# Redesigning a nanobody against a YlxP-like protein

The target, a YlxP-like protein from Actinomycetes: MTGPTGRGRVHRDMWIGWIEFDYLLGDVHSLKQKRSVTKPLLAEIRRKFAVSAAEVDHLDLHRRAAIGVTAVSPDRAHLTELLDTVERFGADRPDIQLVATRRRQISSYDID

The starting nanobody, numbered sequentially along its chain: EVQLVESGGGLVRAGGSLRLSCAASLRTFSNITNIVGWFRQDPGKEREFVAAIDWSAEWTSYPDSVKGRFTISKDNARNAVYLQMNNLKPEDTAVYYCAVLRITLGAFSAKLYWGQGTQVTVSS

Here is the predicted structure of the unmutated complex.
Amino acid sequence: MTGPTGRGRVHRDMWIGWIEFDYLLGDVHSLKQKRSVTKPLLAEIRRKFAVSAAEVDHLDLHRRAAIGVTAVSPDRAHLTELLDTVERFGADRPDIQLVATRRRQISSYDID
Amino acid sequence: EVQLVESGGGLVRAGGSLRLSCAASLRTFSNITNIVGWFRQDPGKEREFVAAIDWSAEWTSYPDSVKGRFTISKDNARNAVYLQMNNLKPEDTAVYYCAVLRITLGAFSAKLYWGQGTQVTVSS
């Protein structure tokens, strides 16, 4: 099988991006109460954007959640715009505190 | 481990149709995303992305060169992903590979798994 050798140019690549949001949830005292905050957030992200989303860390902590988002596009610029929009959406949450964001974008030719 | 088996390739006249199949048994976990795609490659040329679908079937993606002609779909009961190719052109001639992109969120990593390929030949 032949591996890719591209360098992130605008081609017929599959461009892949990830964002991880790390949130503090405030006045939350149980995992059930945490899910009442995180599940609607995940559903809203999935509804608004063509992305995959899940809670990816801090699963046993009541007041902390890491939300991961993955997106792909055949167009690098389109992926960048989508990730920018998702990042703004995740940061514009007045009811929870965003403490960190991690983001990465690569092409399928860079994966081996 | 991810095991991928393609089928459905062959010879077809321009304007015709083919459906490729990829058998893939994928399990979802909260921190793992599986995206199934099709790529194609002529000998000696760079690989070209053709179509992708999220294994949860929430979205699909296509480049302009095939949009409107190719459709990716999945069948959870058969553990299969399909590529329906309509209005085929000679330039669609290539080896078509099924691939799975497994993304582990949290670890910020991705791994591609490839099938062995199936030949599609479109005659004038």
């Amino acid at each position: 099988m032949t591996g890719p050798t591209g360098r992130g140019r605008v081609h017929r690549d599959m461009w892949i991006g990830w964002i991880e949001f790390d949130y503090l949830l405030g006045d939350v005292h149980s995992l059930k109460q945490k899910r009442s905050v995180t599940k609607p957030l995940l559903a809203e992200i999935r509804r608004k954007f063509a992305v995959s989303a899940a809670e990816v860390d801090h699963l046993d902590l009541h007041r902390r959640a890491a939300i991961g988002v993955t997106a792909v596009s055949p167009d690098r610029a389109h992926l960048t715009e989508l990730l920018d929009t998702v990042e703004r959406f995740g940061a514009d949450r007045p009811d929870i505190q965003l403490v960190a964001t991690r983001r990465r974008q690569i092409s399928s030719y860079d994966i081996d | 481990e991810v095991q991928l088996v393609e089928s459905g390739g062959g010879l077809v006249r321009a304007g015709g149709s083919l459906r490729l199949s990829c058998a893939a048994s994928l399990r979802t976990f909260s921190n793992i995303t599986n995206i199934v795609g099709w790529f194609r490659q002529d000998p000696g040329k760079e690989r070209e992305f053709v179509a992708a679908i999220d294994w949860s079937a929430e979205w699909t993606s296509y480049p302009d060169s095939v949009k409107g002609r190719f459709t990716i779909s999945k069948d959870n009961a058969r553990n299969a992903v399909y590529l329906q190719m309509n209005n085929l052109k000679p330039e669609d001639t290539a080896v078509y590979y099924c691939a799975v992109l497994r993304i582990t969120l949290g670890a910020f990593s991705a791994k591609l798994y490839w099938g062995q390929g199936t030949q599609v030949t479109v005659s004038s």

All structures and binding effects here are computed rather than measured, and may be mistaken.

## D54R/L112G

The sequence containing D54R/L112G was predicted to bind far more loosely than the starting nanobody. Asp54 in CDR2 had hydrogen-bonded to the target's Ser52, and Leu112 in CDR3 had rested against the target's Ile111. One change reversed a charge and the other removed a hydrophobic side chain. The variant could not be placed reliably on the target, leaving the cause unresolved.

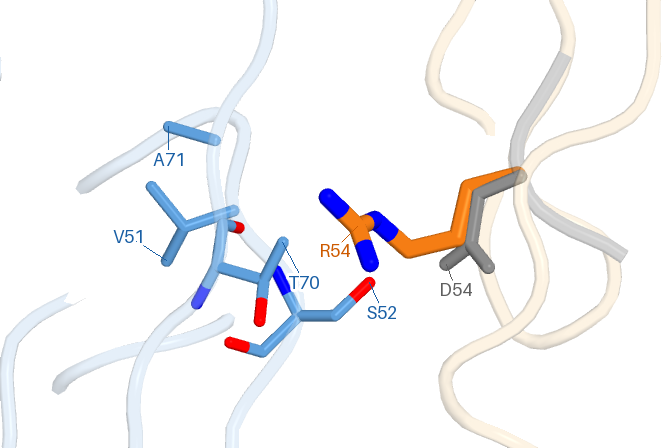
D54R overlaid on the earlier pose near Ser52 and Thr70, with the old side chain gray, the new one orange and target residues blue. Here and below, any dashes link polar atoms that lie close in one sampled model; the discussion ignores those that don't recur across predictions.

## I35L/F108W

Carrying I35L/F108W, the modelled complex appeared less stable than the running best, still the starting design. Phe108 in CDR3 had lain against the target's Trp18, Glu20 and Arg102 to Arg104. Tryptophan lost the Glu20 contact and a backbone hydrogen bond to Arg104, perhaps because its larger ring fitted awkwardly. CDR1 position 35 only grazed the target either way.

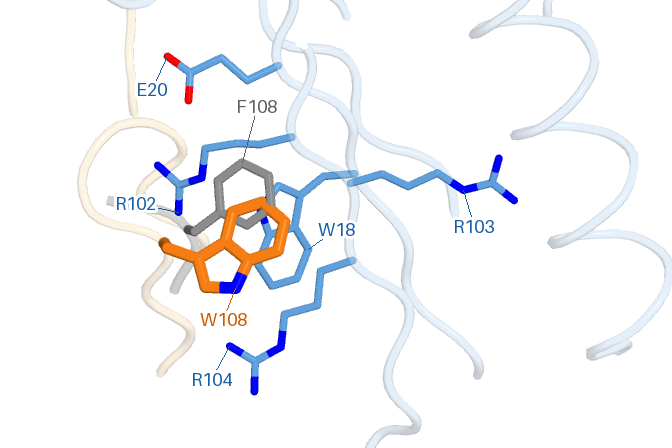
F108W beside the target's Trp18, Glu20 and Arg102 to Arg104.

## A110F

With A110F, predicted binding went down. In CDR3, phenylalanine kept alanine's contacts with the target's Trp18 and Ile111 and added Ile106. However, the binder's Phe108 lost its backbone hydrogen bond to the target's Arg104, suggesting that the extra bulk nudged the loop out of position.

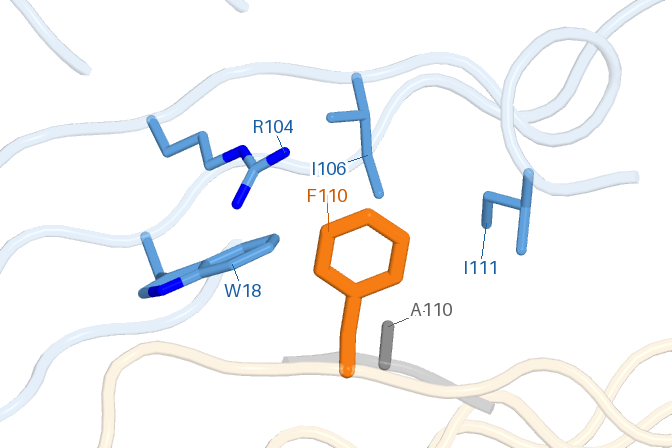
A110F among the target's Trp18, Arg104, Ile106 and Ile111.

## S30P

The S30P sequence was predicted to bind about as tightly as the running best and was not kept. Ser30 in CDR1 had brushed the target around Val56 and Leu59, whereas proline made no lasting contact. The binder's Gly106 also lost its backbone hydrogen bond to the target's Arg102, at little apparent cost.

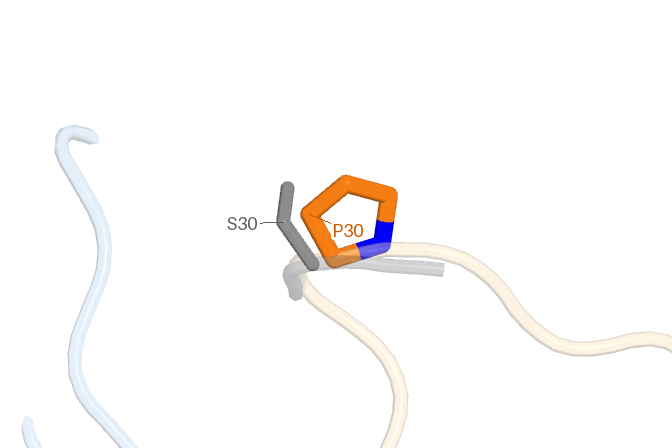
S30P with the old binder overlaid on the new pose and no target residue close enough to draw.

## G106R/F108M

With G106R/F108M, the modelled complex appeared more stable and became the running best. Gly106 in CDR3 had offered only a backbone hydrogen bond to the target's Arg102, while arginine formed a salt bridge with the target's Asp57. Flexible Met108 kept phenylalanine's contacts with the target's Trp18 and Arg103 and its hydrogen bond to Arg104. The new charge pair is a plausible explanation, though neither change was tested alone.

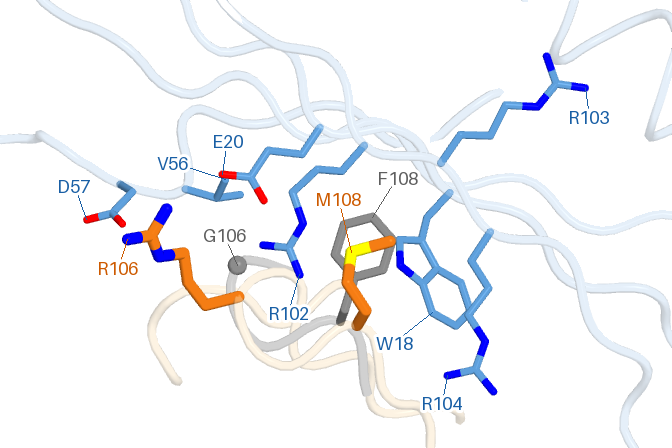
G106R and F108M with the target's Asp57, Trp18 and Arg102 to Arg104.

## L105W/L112I

Adding L105W/L112I raised predicted binding, and both changes were carried forward. Leu105 in CDR3 had touched the target's Trp18 and Val56. Tryptophan spread further, onto Ile19, Glu20, Gly68 and Val69, and its backbone hydrogen-bonded to the target's Arg102. A broad ring probably suits this stretch of strand surface. Ile112 simply retained leucine's contacts.

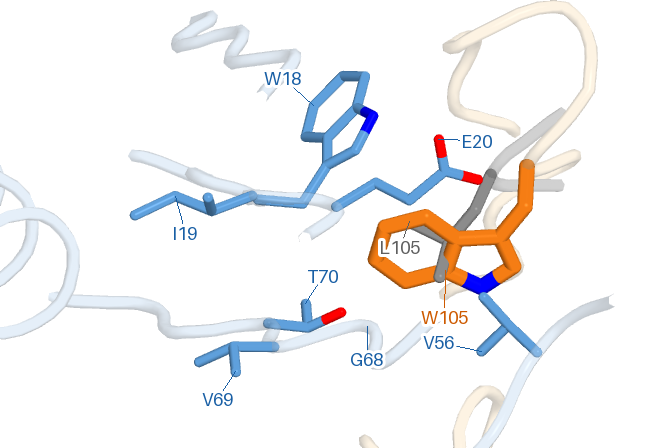
L105W against the target's Trp18 to Glu20, Val56 and Gly68 to Thr70.

## S30P with the altered CDR3

This time, the sequence containing S30P was predicted to bind more tightly, and it became the running best. Serine had made no stable contact in this background, but proline's nonpolar ring met the target's Leu59. The binder's Arg106 also settled against the target's Asp57. The value of proline evidently depended on the rest of the binder, perhaps through how the loops sat.

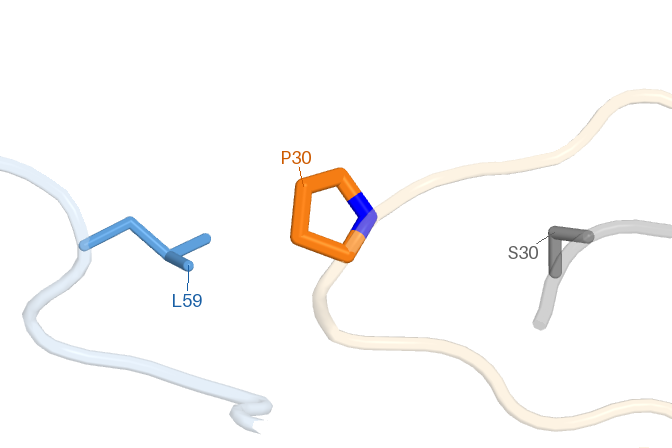
S30P near the target's Leu59, with the old binder overlaid on the new pose.

## F29V/L101V

Carrying F29V/L101V, the complex was computed to be more stable, so both changes stayed. CDR1 position 29 made no consistent contact before or after. In CDR3, Val101 kept the target's Met14 and Ile111 but gave up Ile16. Meanwhile, the binder's Pro30 reached the target's Val56, and Trp105 reached the target's Thr70. Smaller side chains may have let their neighbors seat better.

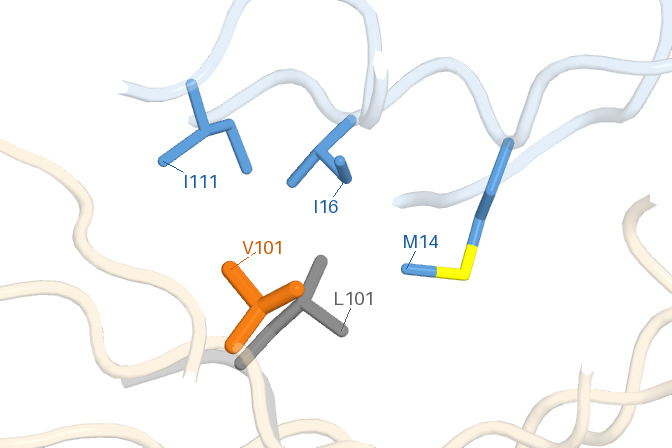
L101V beside the target's Met14, Ile16 and Ile111.

## T28V/W59V

With T28V/W59V, predicted binding stayed roughly put, and the running best stood. CDR1 position 28 remained out of steady contact. In CDR2, Trp59 had covered the target's Val51, Ser52 and Val72, while valine reached only Ala50 and Val51. The binder's Glu58 lost its salt bridge to the target's Arg46, but new contacts from Asp54 and Ala57 to the target's Ser52 may have compensated.

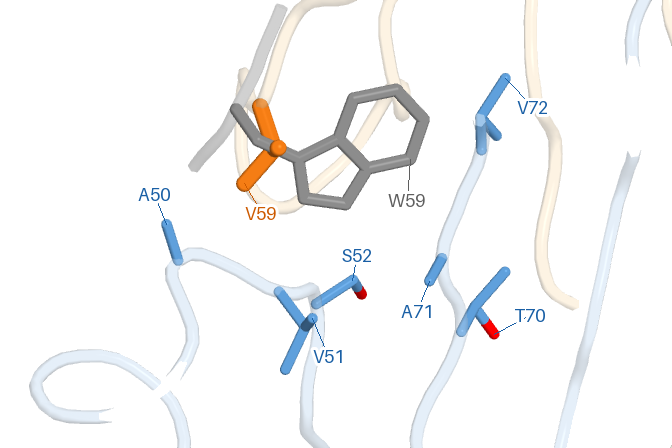
W59V near the target's Ala50 to Ser52 and Val72.

## W105L/R106K

The sequence containing W105L/R106K was predicted to bind more loosely. Leucine reduced tryptophan's wide footprint to the target's Trp18 and Val56. Lysine, although still positive, made no salt bridge to the target's Asp57, so arginine's reach and forked tip may matter. Both residues kept their backbone hydrogen bonds to the target's Arg102, pointing toward the side chains as the difference.

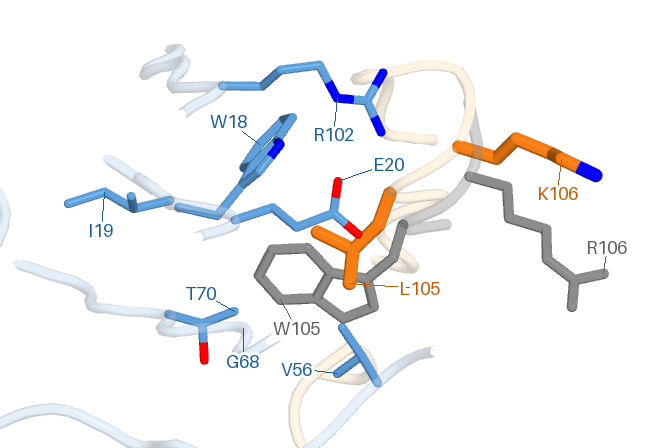
W105L and R106K with the target's Trp18, Val56 and Arg102.

## S56H/I112V

Carrying S56H/I112V, the modelled complex appeared less stable than the running best. His56 in CDR2, like serine, only skimmed the target's Ser52, and Val112 still touched the target's Ile111. The binder's Glu58 lost its salt bridge, but that had also happened with T28V/W59V, so the contacts do not clearly explain the decline.

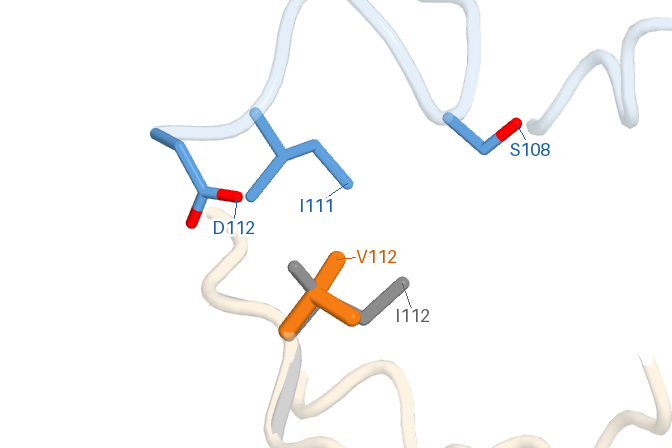
I112V near the target's Ser108, Ile111 and Asp112.

## N31S/M108Y

Making N31S/M108Y sent predicted binding sharply down. CDR1 position 31 was peripheral with either residue. Tyr108 made a backbone hydrogen bond to the target's Arg104 but, of methionine's packing partners, kept only Arg102, leaving Trp18 behind. The binder's Pro30 lost its contacts too. As with tryptophan, a ring larger than phenylalanine's side chain may fit poorly at 108, although both came with a second change.

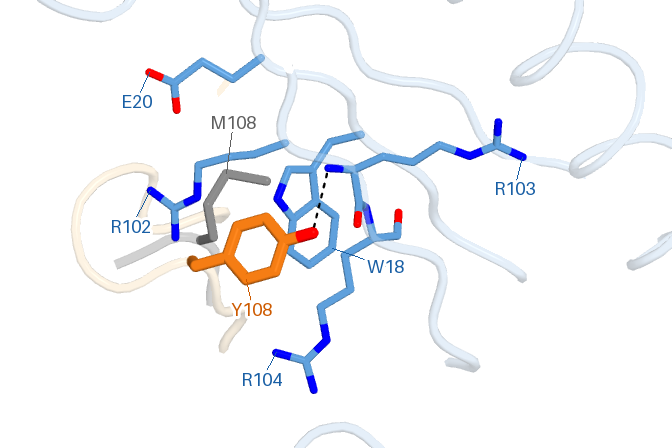
M108Y beside the target's Trp18, Glu20 and Arg102 to Arg104.

## P30I/N31G

The P30I/N31G sequence was predicted to bind less tightly. Pro30 had nestled against the target's Val56 and Leu59, and Asn31 had grazed the same valine. Neither replacement held a contact. Isoleucine is also hydrophobic, so the loss may reflect loop shape: removing proline and adding glycine both free up a backbone.

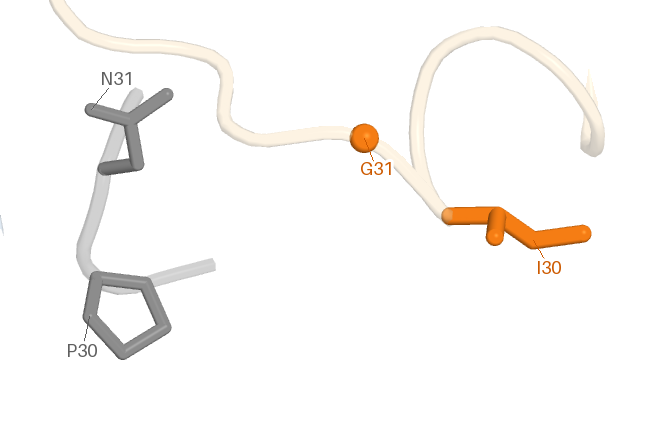
P30I and N31G with the old binder overlaid on the new pose and no target residue close enough to draw.

## I35S/R106L

With I35S/R106L, the computed complex appeared less stable. Ile35 had leaned on the target's Val72, which small, polar serine hardly reached. Leu106 preserved the backbone hydrogen bond to the target's Arg102 but had no charge to pair with Asp57. Either the hydrophobic contact or the salt bridge could account for the loss.

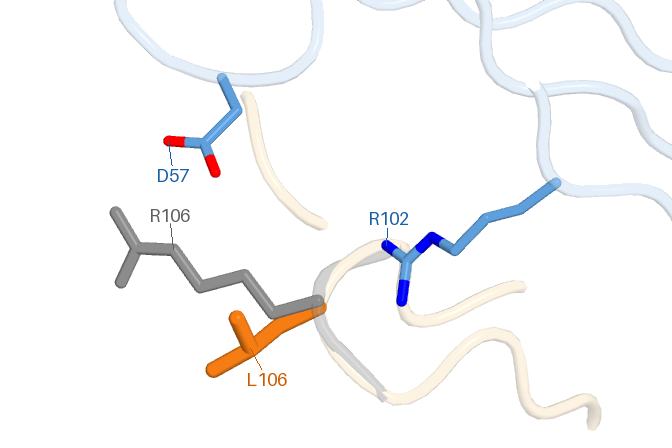
R106L with the target's Asp57 and Arg102.

## D54W/S56K

Introducing D54W/S56K lowered predicted binding. Asp54 had touched the target's Ser52, and tryptophan extended onto Thr70, Ala71 and Val72, hydrogen-bonding to Thr70. Lys56 lost serine's faint contact. Elsewhere, the binder's Pro30 came away from the target and Glu58 lost its salt bridge, so the larger local footprint may have come at the expense of the overall fit.

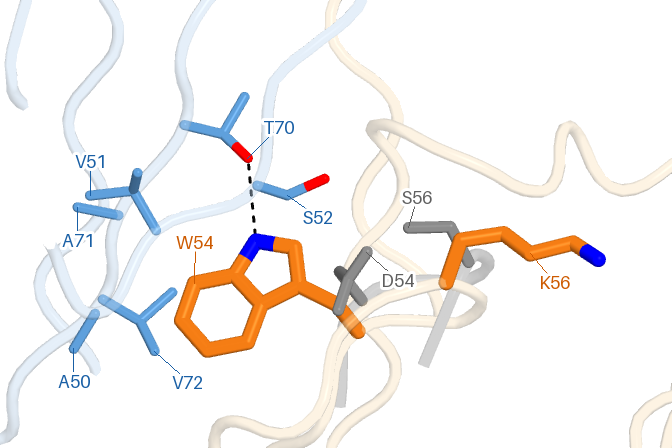
D54W and S56K near the target's Ser52 and Thr70 to Val72.

## P30W/W105M

The sequence containing P30W/W105M was expected to bind more loosely than the running best. Trp30 found no stable replacement for proline's contacts. Met105 retained the target's Trp18, Val56 and Gly68 but lost Ile19, Glu20, Val69 and Thr70. Like leucine, it seemed too slender to cover this surface, though the change at 30 may share the responsibility.

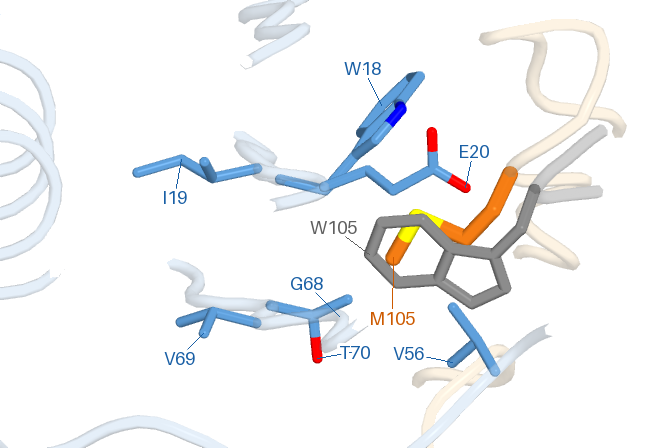
W105M against the target's Trp18 to Glu20, Val56 and Gly68 to Thr70.

## V36I/W59V

Carrying V36I/W59V, the modelled complex appeared about as stable as the running best, which was retained. CDR1 position 36 had no regular contact with either residue. Val59 kept only the target's Val51, while the binder's Asp54 and Ser61 gained hydrogen bonds to the target's Ser52 and the backbone of Val72. Again, CDR2 seemed able to make up for losing its tryptophan.

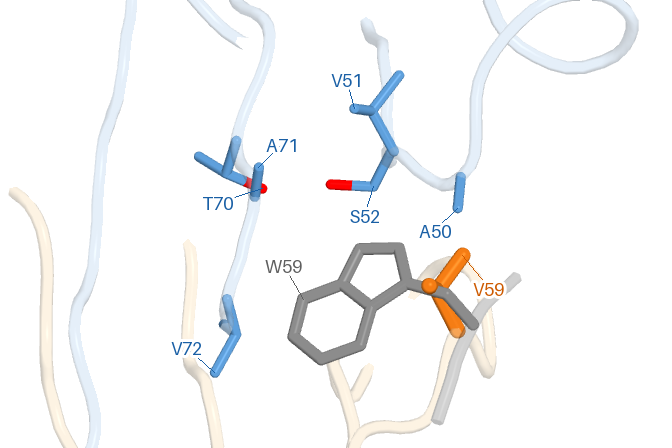
W59V beside the target's Val51, Ser52 and Val72.

## D54A/S109L

With D54A/S109L, predicted binding fell. Alanine scarcely reached the target's Ser52, where aspartate had been in contact, and Leu109 in CDR3 only brushed the target's Trp18, as serine had. The binder's Pro30 contacts and Glu58 salt bridge also disappeared. Aspartate may help position CDR2, but its role was never isolated.

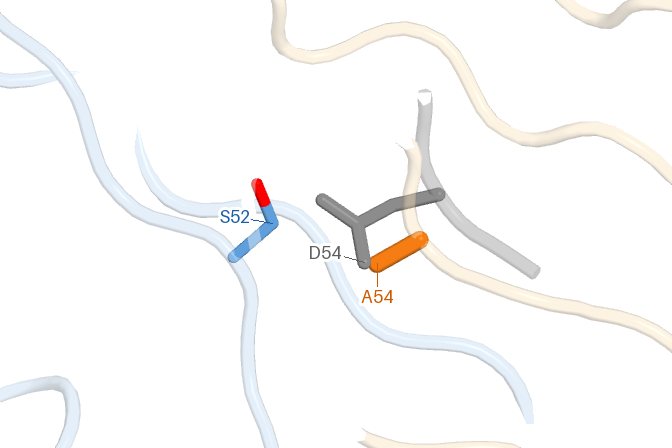
D54A next to the target's Ser52.

## What this target wants from a binder

The best design overall carried F29V/S30P/L101V/L105W/G106R/F108M/L112I. It was predicted to bind far better than the start, with a confidently modelled interface.

Its sequence: EVQLVESGGGLVRAGGSLRLSCAASLRTVPNITNIVGWFRQDPGKEREFVAAIDWSAEWTSYPDSVKGRFTISKDNARNAVYLQMNNLKPEDTAVYYCAVVRITWRAMSAKIYWGQGTQVTVSS

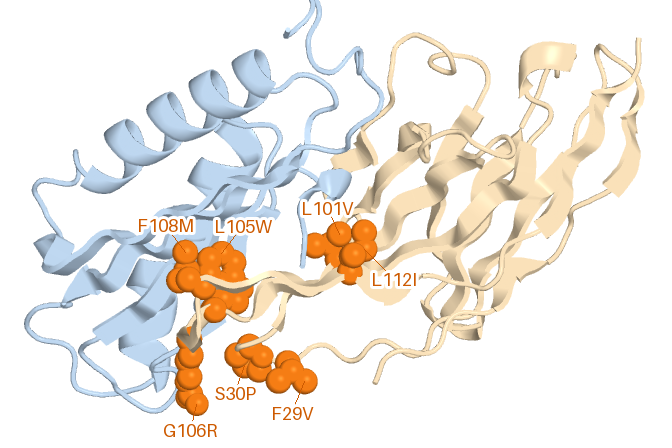
The final complex, with the target pale blue, the binder pale orange and side chains differing from the start as orange spheres.

The predictions favor a CDR3 built around the target's Trp18. That means a broad tryptophan at binder position 105, arginine at 106 to pair with the target's Asp57, and a flexible methionine at 108 along the target's Arg102 to Arg104. Modest hydrophobic residues complete the loop: Val101, Ile103, Ala110 and Ile112.

With that CDR3 in place, they favor proline at binder position 30, against the target's Val56 and Leu59, and keeping Ile35 and Asp54. Position 59 accepted tryptophan or valine. The framework's Phe39 and Phe49, never varied, covered the target's Met14.

The predictions argue against phenylalanine at 110, tryptophan or tyrosine at 108, slimmer residues at 105, and replacing Arg106, even with lysine. Most of these preferences come from paired changes and remain inferences. Throughout, a new contact was most promising when the surrounding loops kept their fit.